Binding an exposed strand surface with a nanobody

A surface made largely of β-strands poses a mixed chemical problem. Free backbone groups need hydrogen-bond partners, nonpolar side chains need cover from water, and nearby charges need compatible neighbours. Our example is a DUF3467 domain-containing protein from Methanospirillum, and the binder is a nanobody. All structures and effects here are computed predictions, not measurements.

Target sequence: MATCTQGIFRYTFHVDPKPDSNFIQFLVNTKMATTYTIGPLTFFRVDTSSSLSIQGMVHDPDIIISTRFSVEDVKEFLSTLYSEYEDNINESGMDEPPGR

Starting nanobody: QVQLVESGGGSVQAGGSLRLSCAASGNIDSIDIMGWFRQAPGKEREGVAALFVGDGFTYYADSVKGRFTVSLDNAKNTVYLQMNSLKPEDTALYYCAAFRLERTGPNQYTSSDSYWGQGTQVTVSA

Backbone model:
């Protein structure tokens, strides 16, 4: 379970596949992620307008999410995020998706 | 200039604990990240743990999660690495490092200056 400080919950999610450079670039391009590189280590952070932040390190499957929202809302957010990422990968060599 | 002095290394049997210290002095107000790195003989230097000075957020290498804890004592300008449940594969020369970041692109920061200690040896026997 998460820890809570000042009404902000900190959740740790173990994700598979673990973040790689393609996933981080997706976050930079679509969610305004910021990266921090020190030697061989690359960290990333995403701050959203809804008081939700994502923090992690490239190749580390543990992603930290800090937010006022419930774990259920965070799981939905992550599910949507990964769905968007999967769509991006599947269309990297293709035109727009077929109709709606 | 930033000076880093490590201490606390030594020899210990597997399952034991050690606490490394890294005292920082000089122009330390602009340091953004402090961390611990290690290098075993014949291997490349690898990151062990890092701490963002501004908000205290920490990261750990997968191989040490749950066993090592990095912390910062601002009053003493000292970063610590508490190492528990040590294994022979943790044997290495451990370095403290401090990094100042600069923006190198849209949403990208990279270390502009890095400062390193001389290292402290940790040896874990079976």
């Amino acid at each position: 379970m998460a820890t809570c400080t000042q009404g902000i919950f900190r959740y740790t999610f173990h994700v598979d596949p673990k973040p790689d450079s393609n996933f981080i670039q997706f976050l930079v391009n679509t969610k305004m992620a910021t990266t921090y590189t020190i030697g061989p280590l690359t960290f990333f952070r995403v701050d959203t307008s809804s008081s939700l932040s994502i923090q992690g390190m490239v190749h580390d499957p543990d992603i930290i999410i800090s937010t006022r929202f419930s774990v259920e809302d965070v799981k939905e957010f992550l599910s949507t995020l990964y769905s968007e990422y999967e769509d991006n990968i599947n269309e990297s060599g293709m035109d727009e998706p077929p109709g709606r | 200039q930033v000076q880093l002095v490590e201490s606390g290394g030594g020899s210990v049997q597997a399952g034991g604990s050690l606490r490394l210290s890294c005292a920082a002095s000089g122009n330390i107000d602009s340091i953004d990240i402090m961390g611990w790195f290690r290098q075993a003989p014949g291997k490349e230097r690898e990151g062990v743990a890092a701490l963002f000075v501004g908000d205290g957020f920490t990261y750990y290498a997968d191989s040490v999660k749950g066993r090592f804890t990095v912390s910062l004592d601002n009053a003493k300008n000292t970063v610590y690495l508490q190492m528990n449940s040590l294994k022979p594969e943790d044997t290495a020369l451990y370095y403290c490092a401090a990094f100042r970041l600069e923006r190198t692109g849209p949403n990208q920061y990279t270390s502009s200056d890095s400062y390193w200690g001389q290292g402290t040896q940790v040896t874990v026997s079976a």

Numbering is sequential along each chain and follows no antibody scheme. At the start, the binder's CDR3 pairs with the backbone of target T35 and T37. Its CDR2 covers target Y36 and F43 and forms a salt bridge to target R45, while framework K65 meets target D60 and D62. Each mutant is made from, and compared with, the working design, meaning the best so far. Replacements are always in the binder.

Mutant 1. Following F57D and N107R, the complex shows improved predicted binding. In CDR2, position 57 trades packing against target Q55 and I64 for a salt bridge to R45. In CDR3, the long arginine keeps the backbone pairing with target T35 and extends the contact from A33 to M32 and T34, hydrogen bonding along that stretch. Either change could account for the gain, and both enter the working design.

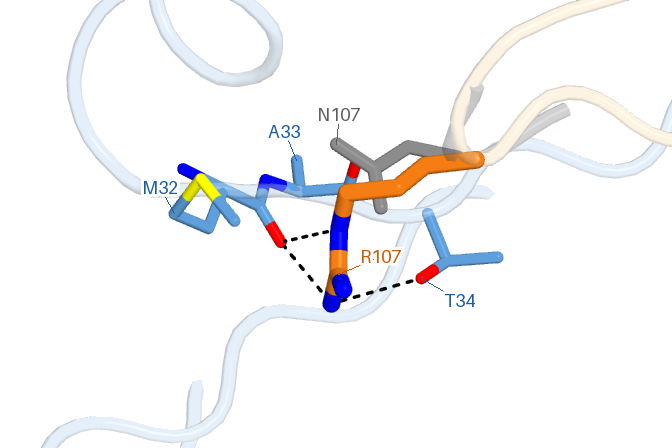
N107R beside target M32, A33 and T34, with the old side chain gray, the new one orange and target residues blue. Here and below, any dashes link polar atoms that lie close in one sampled model; the discussion ignores those that don't recur across predictions.

Mutant 2. Binding-wise, the A50L and S111F variant is predicted to be severely impaired. No reliable binding arrangement emerges. Binder A50 in CDR2 sits against target F43, and binder S111 in CDR3 against T37 and I38. Both side chains grow considerably, so crowding is a plausible cause.

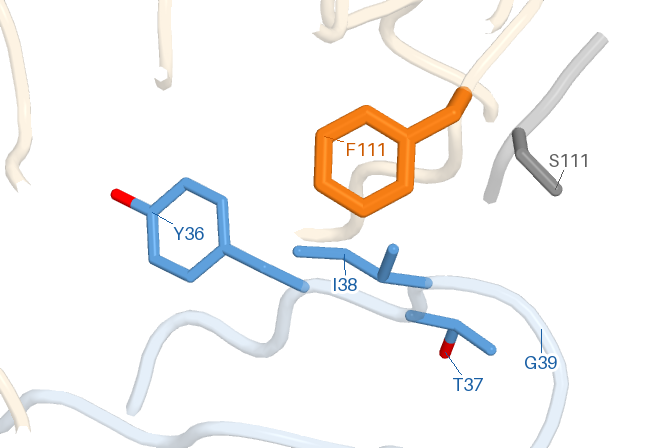
S111F with target Y36, T37, I38 and G39.

Mutant 3. The expected effect of D55Q and R107W on affinity is detrimental. Neutral glutamine in CDR2 loses the salt bridge to target R45 and only grazes it. Tryptophan keeps the backbone pairing and touches target M32, but gives up arginine's other hydrogen bonds. Polar interactions thus disappear at both sites.

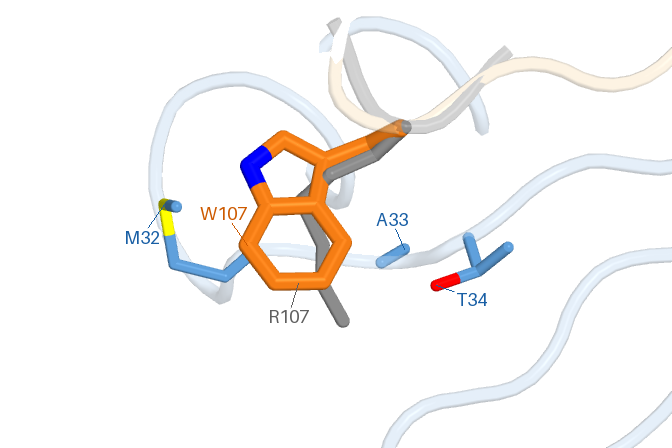
R107W with target M32, A33 and T34.

Mutant 4. In the model, I33L and D57Y render the binder less sticky toward the target. Leucine in CDR1 still meets target I38 but no longer F43. Tyrosine exchanges the R45 salt bridge for packing on target F43, Q55, G56 and I64, while binder F37 and A50 lose contacts. The new packing apparently fails to repay these losses.

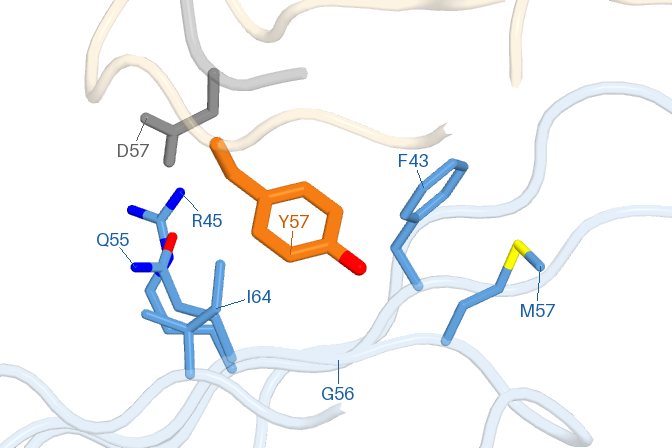
D57Y among target F43, R45, Q55, G56, M57 and I64.

Mutant 5. Introducing I33T and Y109F sharply lowers predicted affinity, and the binder cannot be placed with confidence. Threonine puts a hydroxyl where isoleucine met the nonpolar target I38 and F43. Phenylalanine removes one from the CDR3 ring that lay on target T34 and Y36. This mutant alone cannot separate the two effects.

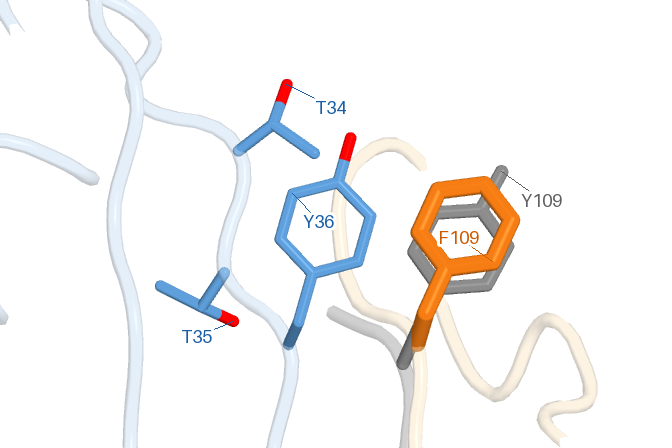
Y109F with target T34, T35 and Y36.

Mutant 6. For D57F with Y59K, computed binding is stronger than that of the working design. The restored phenylalanine gives up the R45 salt bridge and packs on target Q55, G56 and I64. Lysine, also in CDR2, keeps tyrosine's contacts with target F43 and G56 and reaches M57. It adds a salt bridge to target D60 and a hydrogen bond to the backbone of target D62. A hydrocarbon stem with a positive tip seems well suited to a nonpolar patch with an acidic rim. Both replacements are carried forward.

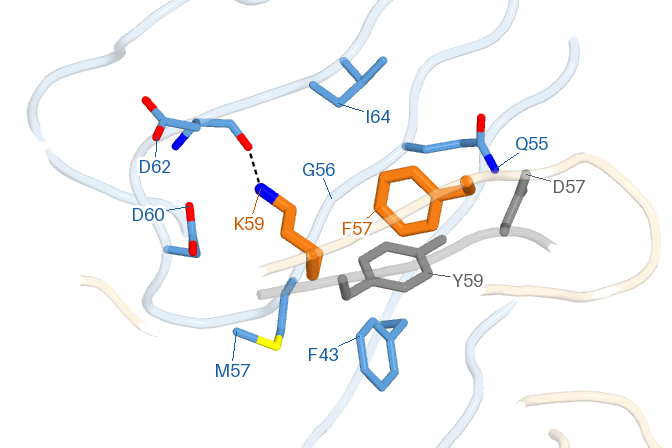
Y59K and D57F among target F43, Q55, G56, M57, D60, D62 and I64.

Mutant 7. After F57T and R107G, predicted binding is greatly impaired, with no dependable model of the complex. Threonine is probably too short to reproduce the ring's packing on target Q55, G56 and I64. Glycine has no side chain to lay along target M32 to T34, and may also loosen the loop.

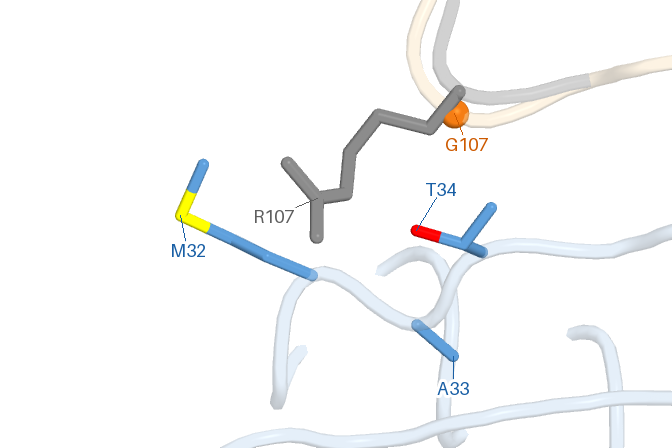
R107G with target M32, A33 and T34.

Mutant 8. The I33V and S111V variant is predicted to bind better. Both valines touch target I38, and binder L101 now joins them, although position 111 loses its backbone hydrogen bond to target T37. Compact nonpolar side chains may close around the target's isoleucine well enough to outweigh that loss. The working design takes both.

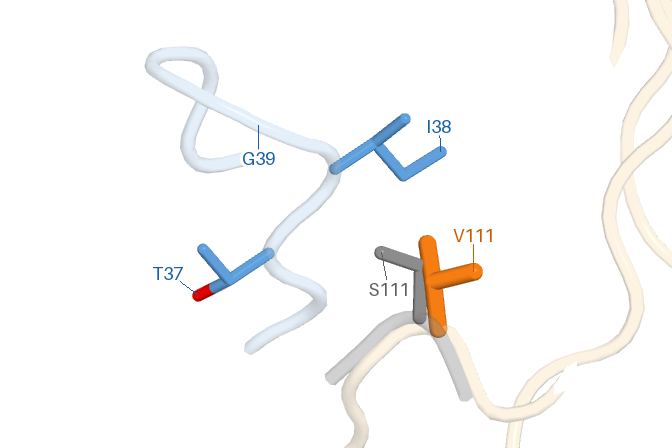
S111V with target T37, I38 and G39.

Mutant 9. The modelled effect of F52D and R107S is strongly detrimental, and the binding arrangement becomes uncertain. Binder F52 in CDR2 lay on target Y36 and F43, where a carboxylate would probably be shielded from water without a countercharge. Serine also lacks arginine's reach along target M32 to T34.

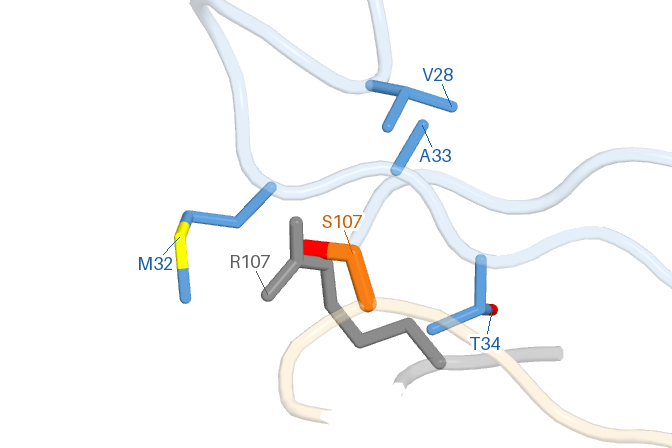
R107S with target V28, M32, A33 and T34.

Mutant 10. L101N and Y109W make the binder far less sticky in the prediction. In CDR3, leucine covered target Y36 and I38, whereas polar asparagine only brushes Y36. Tryptophan retains the backbone pairing and the Y36 contact but loses target T34. Thinner nonpolar cover is a likely explanation.

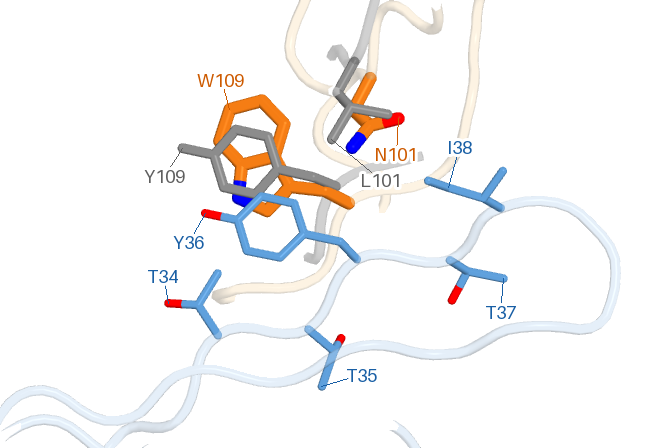
Y109W and L101N with target T34, T35, Y36, T37 and I38.

Mutant 11. Introducing D55E and F57Y greatly reduces the expected affinity. Glutamate still pairs with target R45, but position 55 loses its hydrogen bonds to target R10 and Q55. Tyrosine keeps phenylalanine's packing and adds target F43, while binder K59 loses target G56 and the D62 backbone. Even conservative replacements can apparently upset a closely fitted polar network.

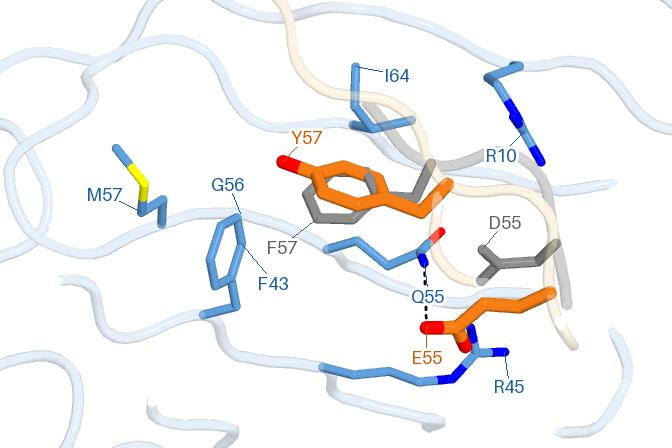
F57Y and D55E among target R10, F43, R45, Q55, G56, M57 and I64.

Mutant 12. With Q108N and Y109Q, computed binding is much weaker than the working design's. In CDR3, asparagine turns a marginal contact with target T35 into a hydrogen bond. Glutamine keeps the backbone pairing and touches target Y36, but both it and binder R107 lose packing on T34. The new hydrogen bond seems poor compensation for the missing ring.

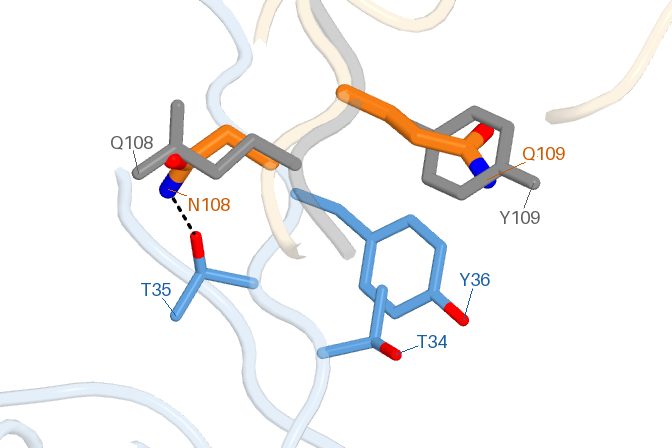
Y109Q and Q108N with target T34, T35 and Y36.

Mutant 13. Following D55Y and K59Y, the complex shows heavily impaired predicted binding. The tyrosine at 55 packs on target Y36 and R45 and hydrogen bonds to Y36, while that at 59 rests on target F43 and M57. The salt bridges to target R45 and D60 are gone, however, suggesting that rings cannot stand in for this pair of charges.

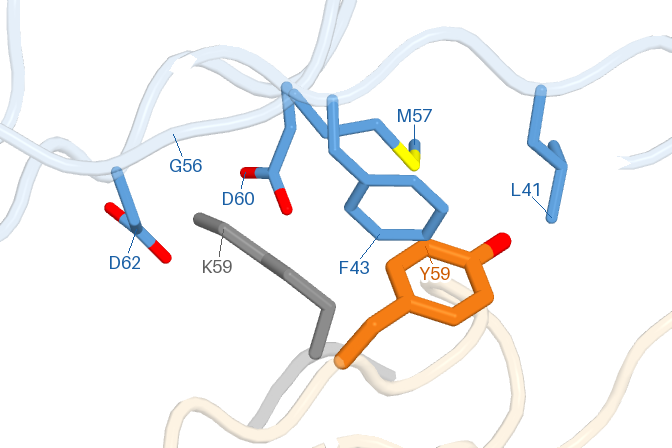
K59Y among target L41, F43, G56, M57, D60 and D62.

Mutant 14. For binding, the V33P and R107L variant is predicted to be far worse, and its placement is unreliable. Proline may distort CDR1 where it meets target I38. Leucine is nonpolar and cannot offer side-chain hydrogen bonds to the backbone around target A33.

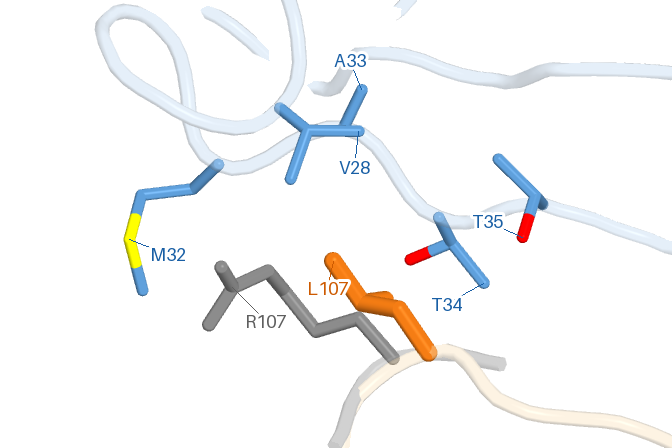
R107L, laid onto the earlier design's pose, with target V28, M32, A33, T34 and T35.

Mutant 15. The expected effect of F52Y and T110V is severely detrimental, with no trustworthy complex to inspect. Binder T110 in CDR3 made only glancing contact with target T37. The hydroxyl added at 52 may fit poorly against target Y36 and F43, but the contacts do not explain so large a drop.

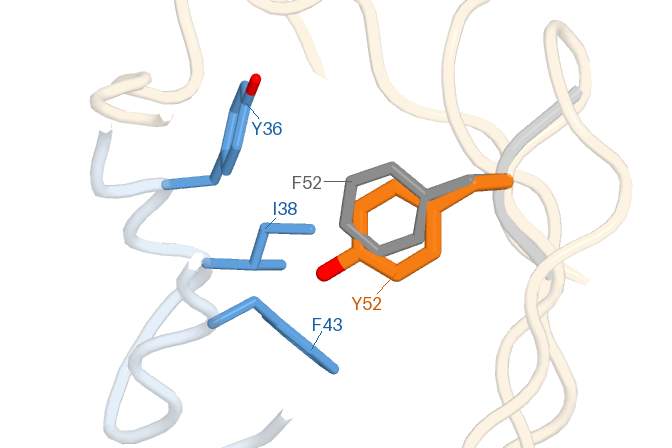
F52Y, laid onto the earlier design's pose, with target Y36, I38 and F43.

Mutant 16. F52A and K59N leave the binder much less sticky in the model, and again its position is uncertain. Alanine removes the ring that covered target Y36 and F43. Asparagine, short and neutral, cannot reproduce lysine's salt bridge to target D60.

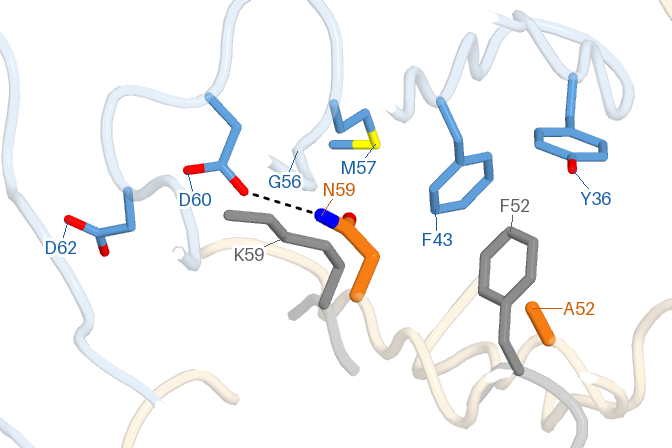
K59N and F52A among target Y36, F43, G56, M57, D60 and D62.

Mutant 17. Introducing L101I and Q108L lowers predicted affinity by a large margin. Isoleucine keeps target Y36 but misses I38. The new leucine packs on target T35, while binder R107 loses T34. Branching closer to the backbone may cost position 101 some reach, though these modest changes hardly explain the size of the effect.

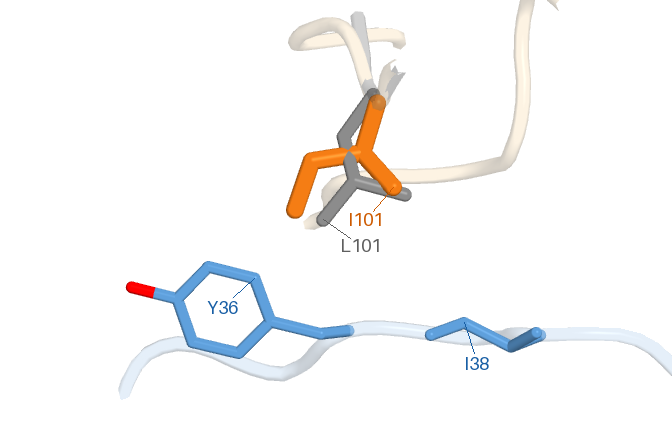
L101I with target Y36 and I38.

Mutant 18. For F52W with K59Y, modelled binding falls far below the working design's. Tryptophan touches the same target Y36 and F43 as phenylalanine did. Tyrosine packs on target F43, M57 and D60, but forms neither the D60 salt bridge nor the hydrogen bond to the target's D62 backbone. As in mutant 13, those losses probably contribute, though the larger ring at 52 may too.

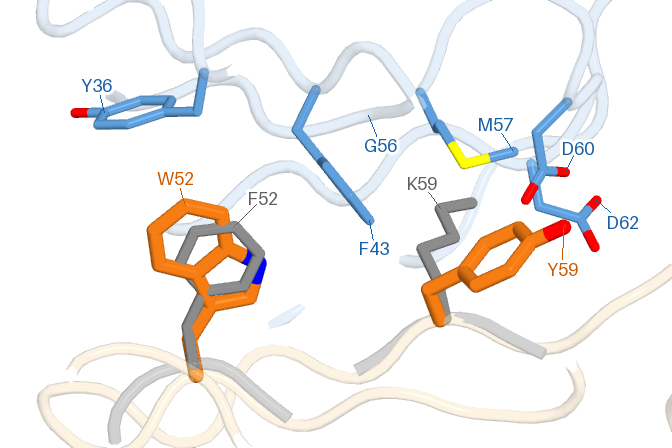
K59Y and F52W among target Y36, F43, G56, M57, D60 and D62.

Mutant 19. After R107S and Y109F, predicted binding is impaired. Phenylalanine preserves tyrosine's contacts, whereas serine keeps the pairing with target T35 but loses M32, A33 and T34, making it the likelier cause. The complex still forms in the model. This suggests that F52D and I33T drove the larger losses in mutants 9 and 5, although mutant 5 had a different background.

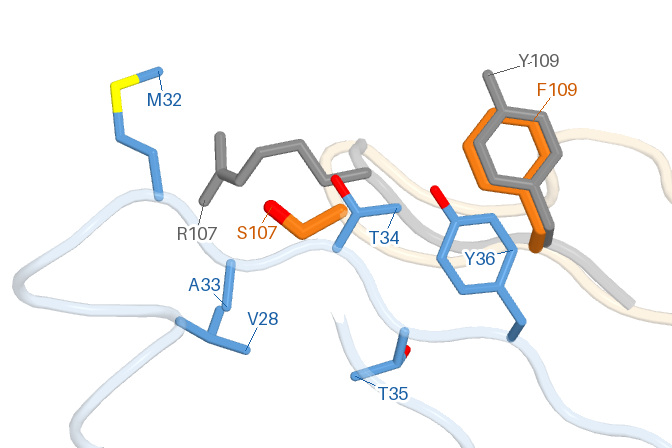
R107S and Y109F with target V28, M32, A33, T34, T35 and Y36.

The best design overall is mutant 8, which differs from the start by I33V, Y59K, N107R and S111V. Its interface is modelled with confidence, and its predicted binding is far better than the starting nanobody's.

Final sequence: QVQLVESGGGSVQAGGSLRLSCAASGNIDSIDVMGWFRQAPGKEREGVAALFVGDGFTKYADSVKGRFTVSLDNAKNTVYLQMNSLKPEDTALYYCAAFRLERTGPRQYTVSDSYWGQGTQVTVSA

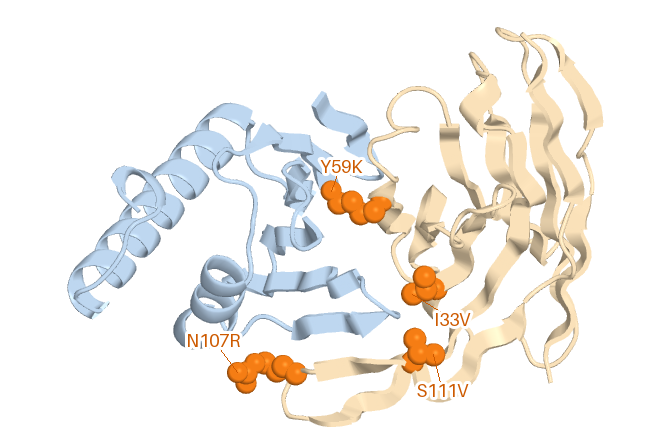
The final complex, with the target pale blue, the binder pale orange and side chains that differ from the start as orange spheres.

What does this target want from a binder? Replacements came in pairs, so preferences at single positions remain inferences. The predictions favor a CDR3 that pairs with the backbone of target T35 and T37, with a long, hydrogen-bonding arginine at 107 and a tyrosine-sized ring at 109. They favor a fitted nonpolar cover over target Y36, I38 and F43, supplied by phenylalanine at binder 52, leucine at 101 and compact valines at 33 and 111, alongside binder F99.

Around that cover, the predictions favor complementary charges: aspartate at binder 55 for target R45, and lysine at 59 for target D60, supported by binder K65. Phenylalanine at 57 accompanies that arrangement, although aspartate also appeared there in an earlier predicted gain.

The changes to avoid, on these predictions, are polar replacements in the nonpolar cover, added bulk at binder 50 and 111 together, and loss of the charges at 55 and 59. Even close substitutes call for caution at 52, 55 and 101, where every variant tried is predicted to bind less well.